The starting design is a 92-residue minibinder modelled against a TonB C-terminal domain-containing protein from Chitinophagaceae. Its first strand pairs with a target strand, its first helix lies across the target's sheet, and its third helix adds salt bridges. All structures and changes in binding here come from computation, not experiment.

Target: MKTFLLSILLLGCLSQVSAQNLSVPAEFPGGENAWSHYLDTSFNRQLIISQSTKKDIERFGRTQRVQYSFGIMQDGSIGIITIEGQVSQSIRNEINRVLRTAPKWTPATVNGSPVVYRKKQVSIFTLE

Starting binder: DGLPRRIVIAHGNLDEDDISEAAWPELLVAFNVLVLLLERGVDPEEAAEAAVKALEERVRDNPEISEEKAERLKEALRRVGERYAAERRAAQ

A model of the two together, with the target as the first chain:
Amino acid sequence: MKTFLLSILLLGCLSQVSAQNLSVPAEFPGGENAWSHYLDTSFNRQLIISQSTKKDIERFGRTQRVQYSFGIMQDGSIGIITIEGQVSQSIRNEINRVLRTAPKWTPATVNGSPVVYRKKQVSIFTLE
Amino acid sequence: DGLPRRIVIAHGNLDEDDISEAAWPELLVAFNVLVLLLERGVDPEEAAEAAVKALEERVRDNPEISEEKAERLKEALRRVGERYAAERRAAQ
Repeated sequence: MKTFLLSILLLGCLSQVSAQNLSVPAEFPGGENAWSHYLDTSFNRQLIISQSTKKDIERFGRTQRVQYSFGIMQDGSIGIITIEGQVSQSIRNEINRVLRTAPKWTPATVNGSPVVYRKKQVSIFTLE
Repeated sequence: DGLPRRIVIAHGNLDEDDISEAAWPELLVAFNVLVLLLERGVDPEEAAEAAVKALEERVRDNPEISEEKAERLKEALRRVGERYAAERRAAQ
């Protein structure tokens, strides 16, 4: 029953989209699992730890939440990076580096034509 | 305690095709609950469930967020808690 209802909802969604208005989001090489793995493995943890001061911890806390967004351009490169949150400069620097050193993304398309896509991300850093 | 000796990192995997303008602020409120509880030493998966409950309350008051989108956001919060717990165990 639920599988049948889900299929009905999917068909209804497709009926609202014409073949001329197909949007495909930007994709990291290897998909979302590869993106998650890239984030998990690319931060220089020792650098962040070594640059953490008592003043940073007092100011930003041991657990620092950061929200950030970045443009994925028509050629798959990273455009403007916006970082929001009360986070240390070392964490900010690392977010910039990790995003800028990423392999090229597959750009988003609208009816096959590349468009700029803005991806949002939230990360939590806990210094223990 | 003194200066940190390790770091635990967890990423909110919010790759929904359409994180609408209406959904993003509600999710950020829930992440603030999660962060607050983690700072107080609450178990990460318990902290994530509290954040899910906060999101449920926010979504109930926001008609622009569909039930389907709300469920996907709750799943994402749970995944962050699970990931944080796993990262903490691996760092030990």

Every edit is made in the binder. Each mutant is built from and compared with the reference, the best design so far.

## Mutant 1

Binder Ala10 makes a backbone hydrogen bond with target Ile124. Does p.Ala10Gly gain or lose affinity?

Prediction: It loses a great deal. No reliable pose emerges. Glycine's flexibility probably destabilizes the pairing strand.

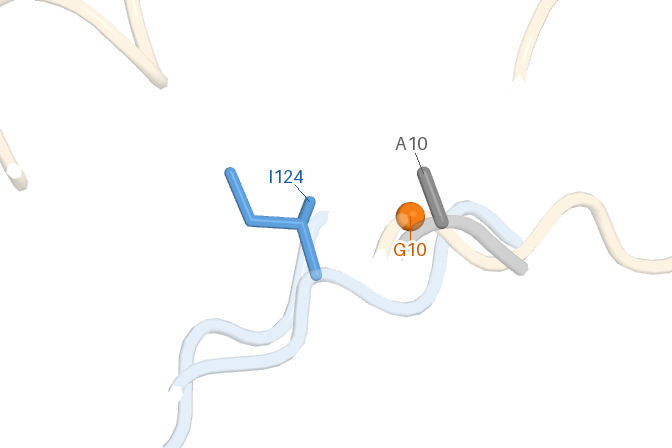
p.Ala10Gly beside target Ile124, with the old side chain gray, the new orange and target residues blue. Only one of the repeated predictions is pictured each time, with dashes for its possible hydrogen bonds; only those that persist from model to model count as bonds in the text.

## Mutant 2

Asn32, in the binder's first helix, hydrogen-bonds to target Arg65. What is the verdict on p.Asn32Asp?

Prediction: Beneficial. Aspartate forms a salt bridge with Arg65, probably adding charge attraction without changing reach. Although binder Leu38 leaves target Ile124, this mutant becomes the reference.

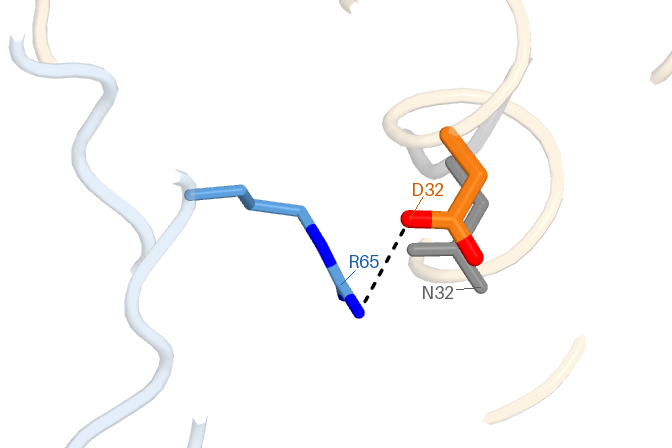
p.Asn32Asp with target Arg65.

## Mutant 3

Binder Ala10 still pairs with target Ile124. Is p.Ala10Thr predicted to bind more strongly?

Prediction: No, it appears much weaker. The backbone bond survives, and binder Asp15 nears the similarly charged target Glu32. These contacts hardly explain so large a loss; a branched side chain may not fit.

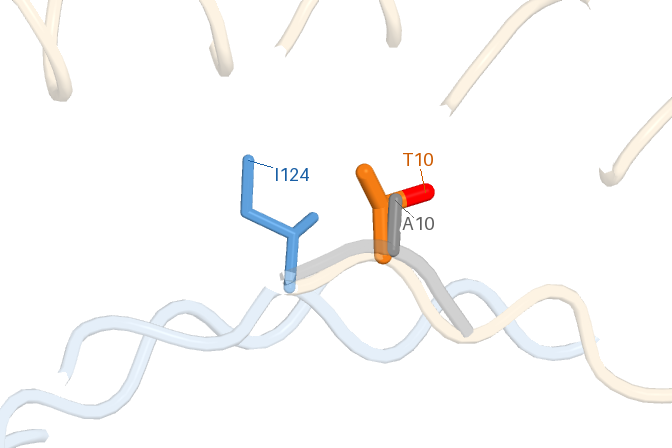
p.Ala10Thr with target Ile124.

## Mutant 4

Ile7, on the binder strand, rests against target Arg45, Ile48, Ile49, Phe125 and Leu127, and its backbone hydrogen-bonds to Arg45. Does p.Ile7Lys gain or lose affinity?

Prediction: It loses heavily. Lysine keeps only the Ile49 contact. A positive charge is likely unwelcome in a largely hydrophobic pocket bordered by arginine.

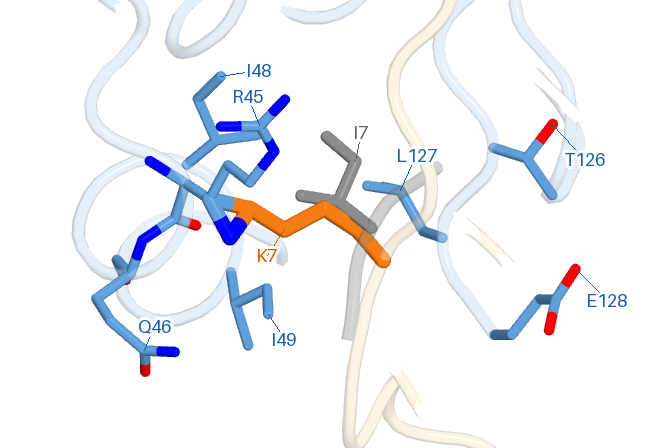
p.Ile7Lys among target Arg45, Ile48, Ile49 and Leu127.

## Mutant 5

With binder Ile7 filling that same pocket, what is the verdict on p.Ile7Gln?

Prediction: Strongly detrimental. The model finds no convincing placement. Glutamine is uncharged, so polarity alone seems enough to spoil the fit.

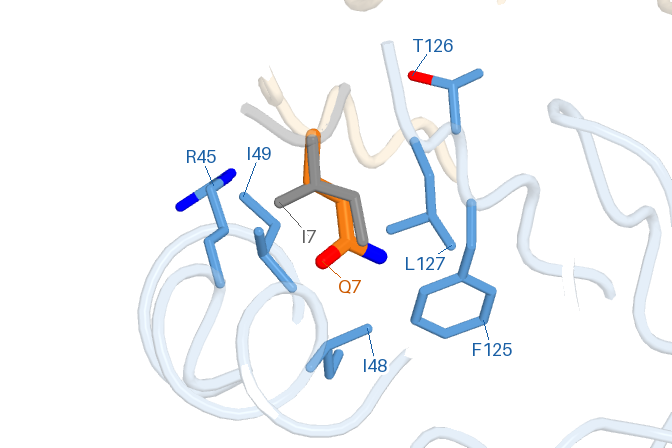
p.Ile7Gln among target Ile48, Ile49, Phe125 and Leu127.

## Mutant 6

Binder Ala10 meets target Ile124 through its backbone. Is p.Ala10Asn predicted to bind more strongly?

Prediction: No, it appears far weaker, with no dependable pose. Together with glycine and threonine, this suggests a position that needs a small side chain but a less flexible backbone than glycine's.

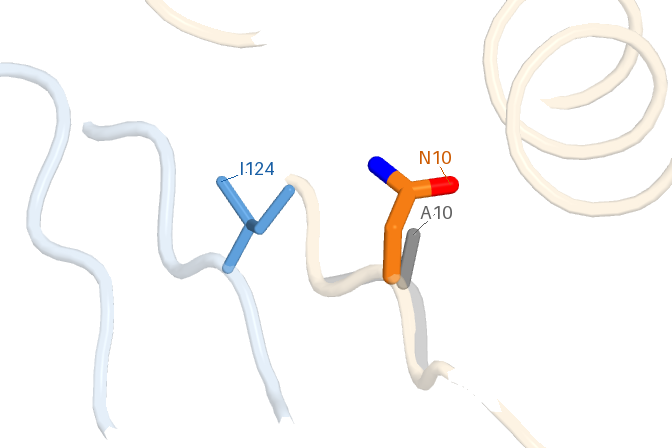
p.Ala10Asn beside target Ile124.

## Mutant 7

Binder His11 touches target Leu39, Asp40 and Phe43, hydrogen-bonding to Ser123 and the Leu39 backbone. Binder Tyr84, in the third helix, touches target Ile124 and hydrogen-bonds to Thr126. Does combining p.His11Leu and p.Tyr84Leu gain or lose affinity?

Prediction: It loses affinity. Leu11 contacts target Ser36 and Leu39, while Leu84 only grazes Thr126. Binder Ile7 and Glu87 also lose their polar links to target Arg45. The missing bonds may matter, but neither edit can be blamed separately.

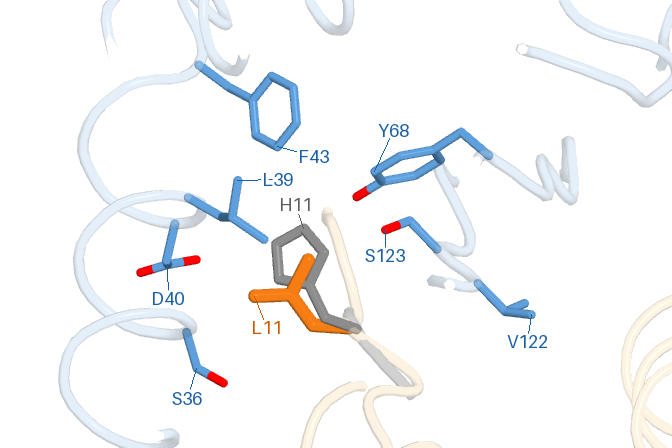
p.His11Leu near target Ser36, Leu39, Asp40, Phe43 and Ser123.

## Mutant 8

Binder Asp32 forms a salt bridge with target Arg65. What is the verdict on p.Asp32Ser?

Prediction: Severely detrimental. No trustworthy complex forms in the model. Serine probably lacks both the reach of asparagine and the charge of aspartate.

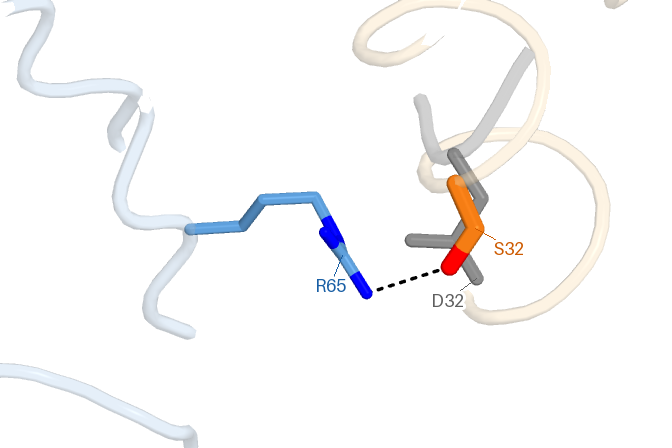
p.Asp32Ser beside target Arg65.

## Mutant 9

Glu39, late in the binder's first helix, hydrogen-bonds to the side chain and backbone of target Thr63. Is p.Glu39Pro predicted to bind more strongly?

Prediction: No, it appears weaker. Proline still touches Thr63 but makes neither bond, and it may distort the helix.

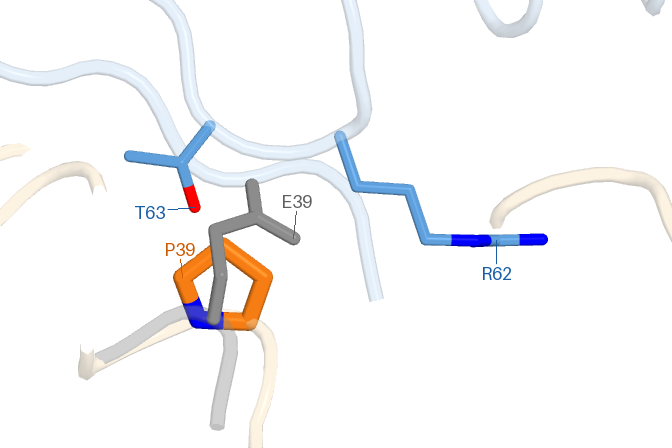
p.Glu39Pro with target Arg62 and Thr63.

## Mutant 10

Binder Gly12 pairs with the backbone of target Val122, and binder Val35 sits against target Thr63, Arg65 and Ile124. Does combining p.Gly12Val and p.Val35Ala gain or lose affinity?

Prediction: It gains affinity and becomes the reference. Val12 keeps the pairing, while Ala35 scarcely reaches valine's former partners. Binder Leu14 now pairs with target Lys120, and binder Asn13 touches target Trp35 and Gln121, though binder His11 loses some contacts. Valine may stiffen the strand and alanine may suit the helix, but their contributions cannot be separated.

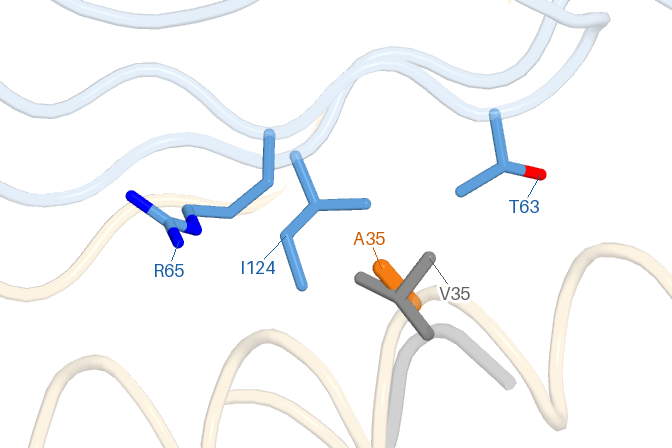
p.Val35Ala with target Thr63, Arg65 and Ile124.

## Mutant 11

Binder His11 now touches target Leu39 and Phe43 and hydrogen-bonds to Ser123. What is the verdict on p.His11Ala?

Prediction: Beneficial, making this the reference. The binder shifts: Ala11 touches Leu39, and its backbone hydrogen-bonds to target Asp40. Binder Val12 gains contacts with target Gln121 and Ile124, while binder Arg6 loses its salt bridge to target Glu128. Alanine may let the strand settle closer than histidine or leucine allows.

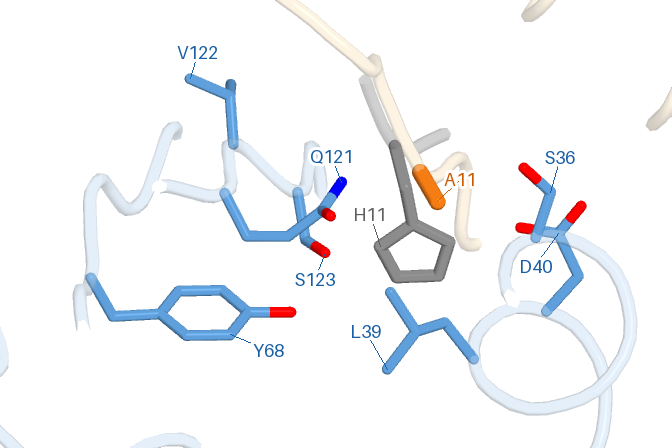
p.His11Ala near target Leu39, Asp40 and Ser123.

## Mutant 12

Leu28, in the binder's first helix, lies against target Thr63, Arg65 and Ile124. Is p.Leu28Phe predicted to bind more strongly?

Prediction: No, it appears much weaker. The pose moves, leaving phenylalanine against target Gln67. Binder Arg6 regains its salt bridge, but Ala11 loses its contacts and Val12 leaves target Ile124. The ring is probably too bulky for the reference arrangement.

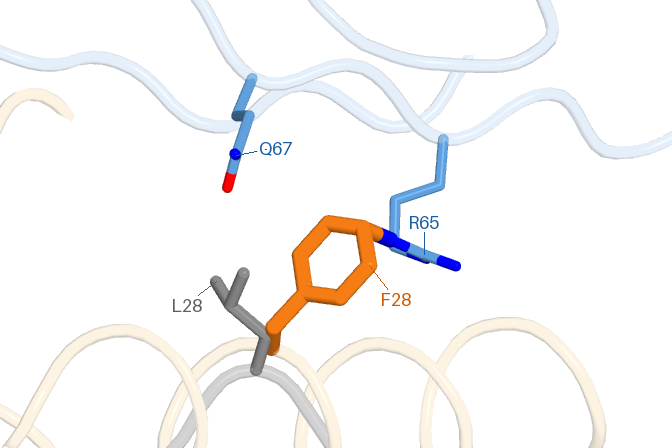
p.Leu28Phe with target Arg65 and Gln67, the old binder overlaid on the new pose.

## Mutant 13

In the reference pose, binder Ala35 touches target Thr126 and Glu128. Does p.Ala35Gln gain or lose affinity?

Prediction: It loses substantially. Glutamine merely brushes target Thr63 and Arg65, and binder Val12 again leaves target Ile124. A long polar side chain may not fit where alanine sits close to the sheet.

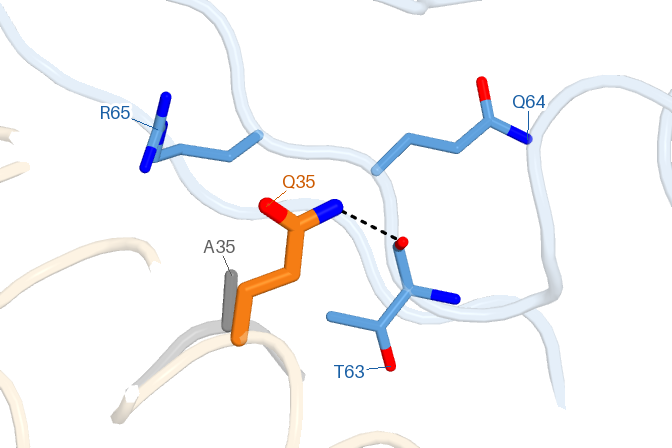
p.Ala35Gln with target Thr63, Gln64 and Arg65, the old binder overlaid on the new pose.

## Mutant 14

Arg83, in the binder's third helix, touches target Asp40 and Thr41 and lies near the positive Arg45. What is the verdict on p.Arg83Lys?

Prediction: Neutral, so the reference stays. Lysine touches Asp40, hydrogen-bonds to its backbone and remains near Arg45. Keeping the charge probably preserves the local balance of attraction and repulsion.

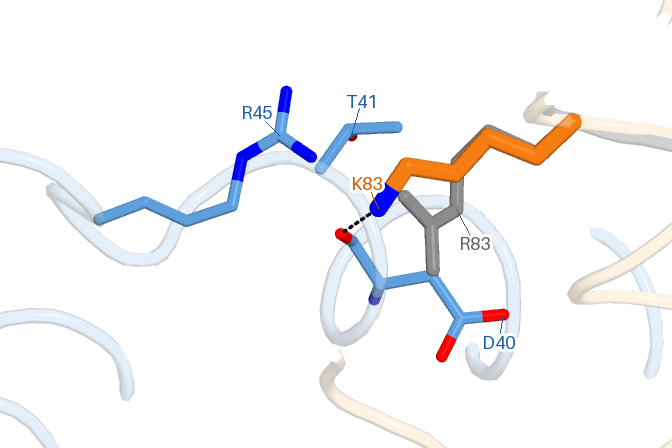
p.Arg83Lys with target Asp40, Thr41 and Arg45.

## Mutant 15

Binder Arg6 pairs with the backbone of target Glu128, and binder Ile9 nestles against target Phe43, Arg45 and Phe125. Is the mutant with p.Arg6Leu and p.Ile9Gly predicted to bind more strongly?

Prediction: No, it appears far weaker and has no credible pose. Glycine would remove a hydrophobic anchor and loosen the strand, although the edit at position 6 may also contribute.

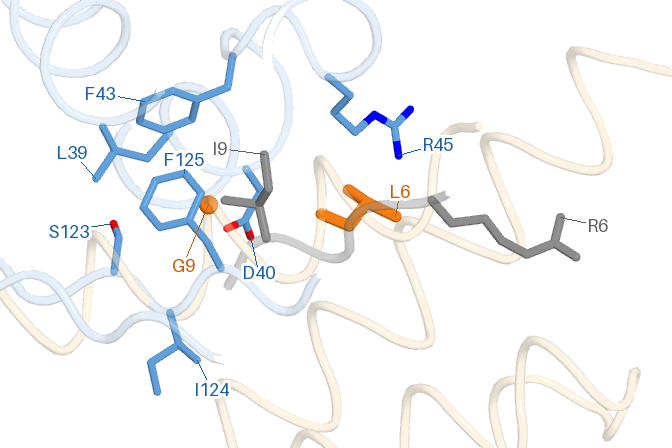
p.Arg6Leu and p.Ile9Gly overlaid on the earlier pose, with target Phe43, Arg45 and Phe125.

## Mutant 16

Binder Ile7 still contacts target Arg45, Ile48, Ile49, Phe125 and Leu127. Does p.Ile7Leu gain or lose affinity?

Prediction: Neither; affinity is about unchanged, and the reference stays. Leucine keeps these partners and adds target Thr126, while binder Leu3 and Pro4 lose some contact. The pocket seems to care more about hydrophobic bulk than exact branching.

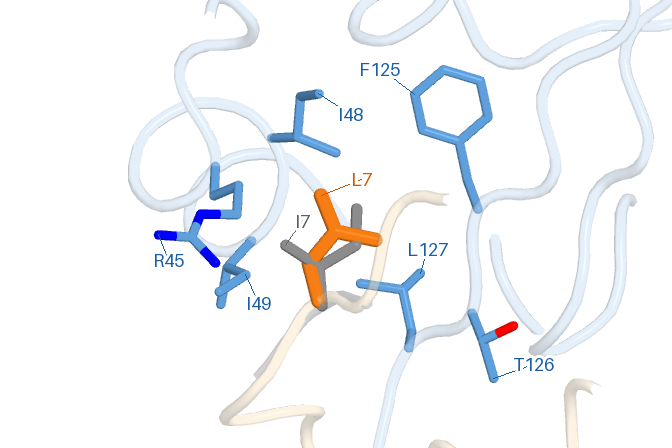
p.Ile7Leu among target Ile48, Ile49, Phe125, Thr126 and Leu127.

## Mutant 17

Binder Val12 hydrogen-bonds through its backbone to target Gln121 and Val122, and touches Val122 and Ile124. What is the verdict on p.Val12Met?

Prediction: Highly detrimental. The model cannot place the binder with confidence. Methionine may be too long for a space that accommodates glycine or valine.

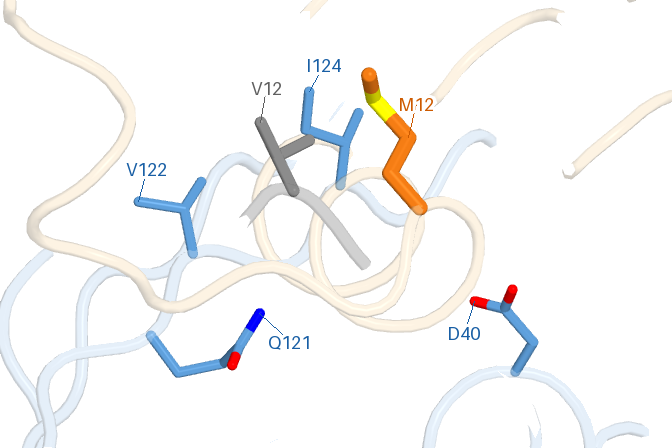
p.Val12Met overlaid on the earlier pose, with target Gln121, Val122 and Ile124.

## The resulting design

The best design is mutant 11, carrying p.His11Ala, p.Gly12Val, p.Asn32Asp and p.Val35Ala. It is predicted to bind far better than the start, with a confidently modelled interface. In its shifted pose, binder Asp32 hydrogen-bonds to target Thr63, and binder Glu21 supplies the salt bridge to target Arg65.

Final binder: DGLPRRIVIAAVNLDEDDISEAAWPELLVAFDVLALLLERGVDPEEAAEAAVKALEERVRDNPEISEEKAERLKEALRRVGERYAAERRAAQ

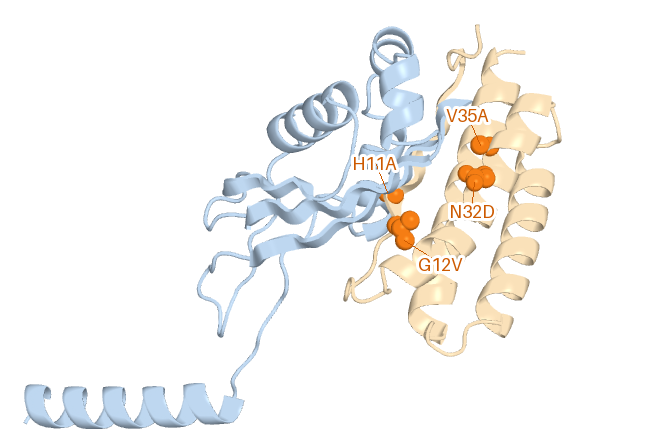
The final complex, with the target pale blue, the binder pale orange and changed side chains as orange spheres.

## What this target wants

The predictions favor a binder strand paired along target Val122 to Glu128. Binder position 7 needs isoleucine or leucine for the pocket around target Ile48, Ile49, Phe125 and Leu127, with Ile9 against target Phe43 and Phe125. Alanine is favored at binder positions 10 and 11, and valine fits at 12.

In the binder's first helix, the predictions favor leucine at 28, aspartate at 32 and a compact residue at 35. In the third, either arginine or lysine serves at 83, beside target Asp40.

They disfavor polar side chains at binder position 7, glycine, threonine or asparagine at 10, extra bulk at 12 or 28, serine at 32, glutamine at 35 and proline at 39.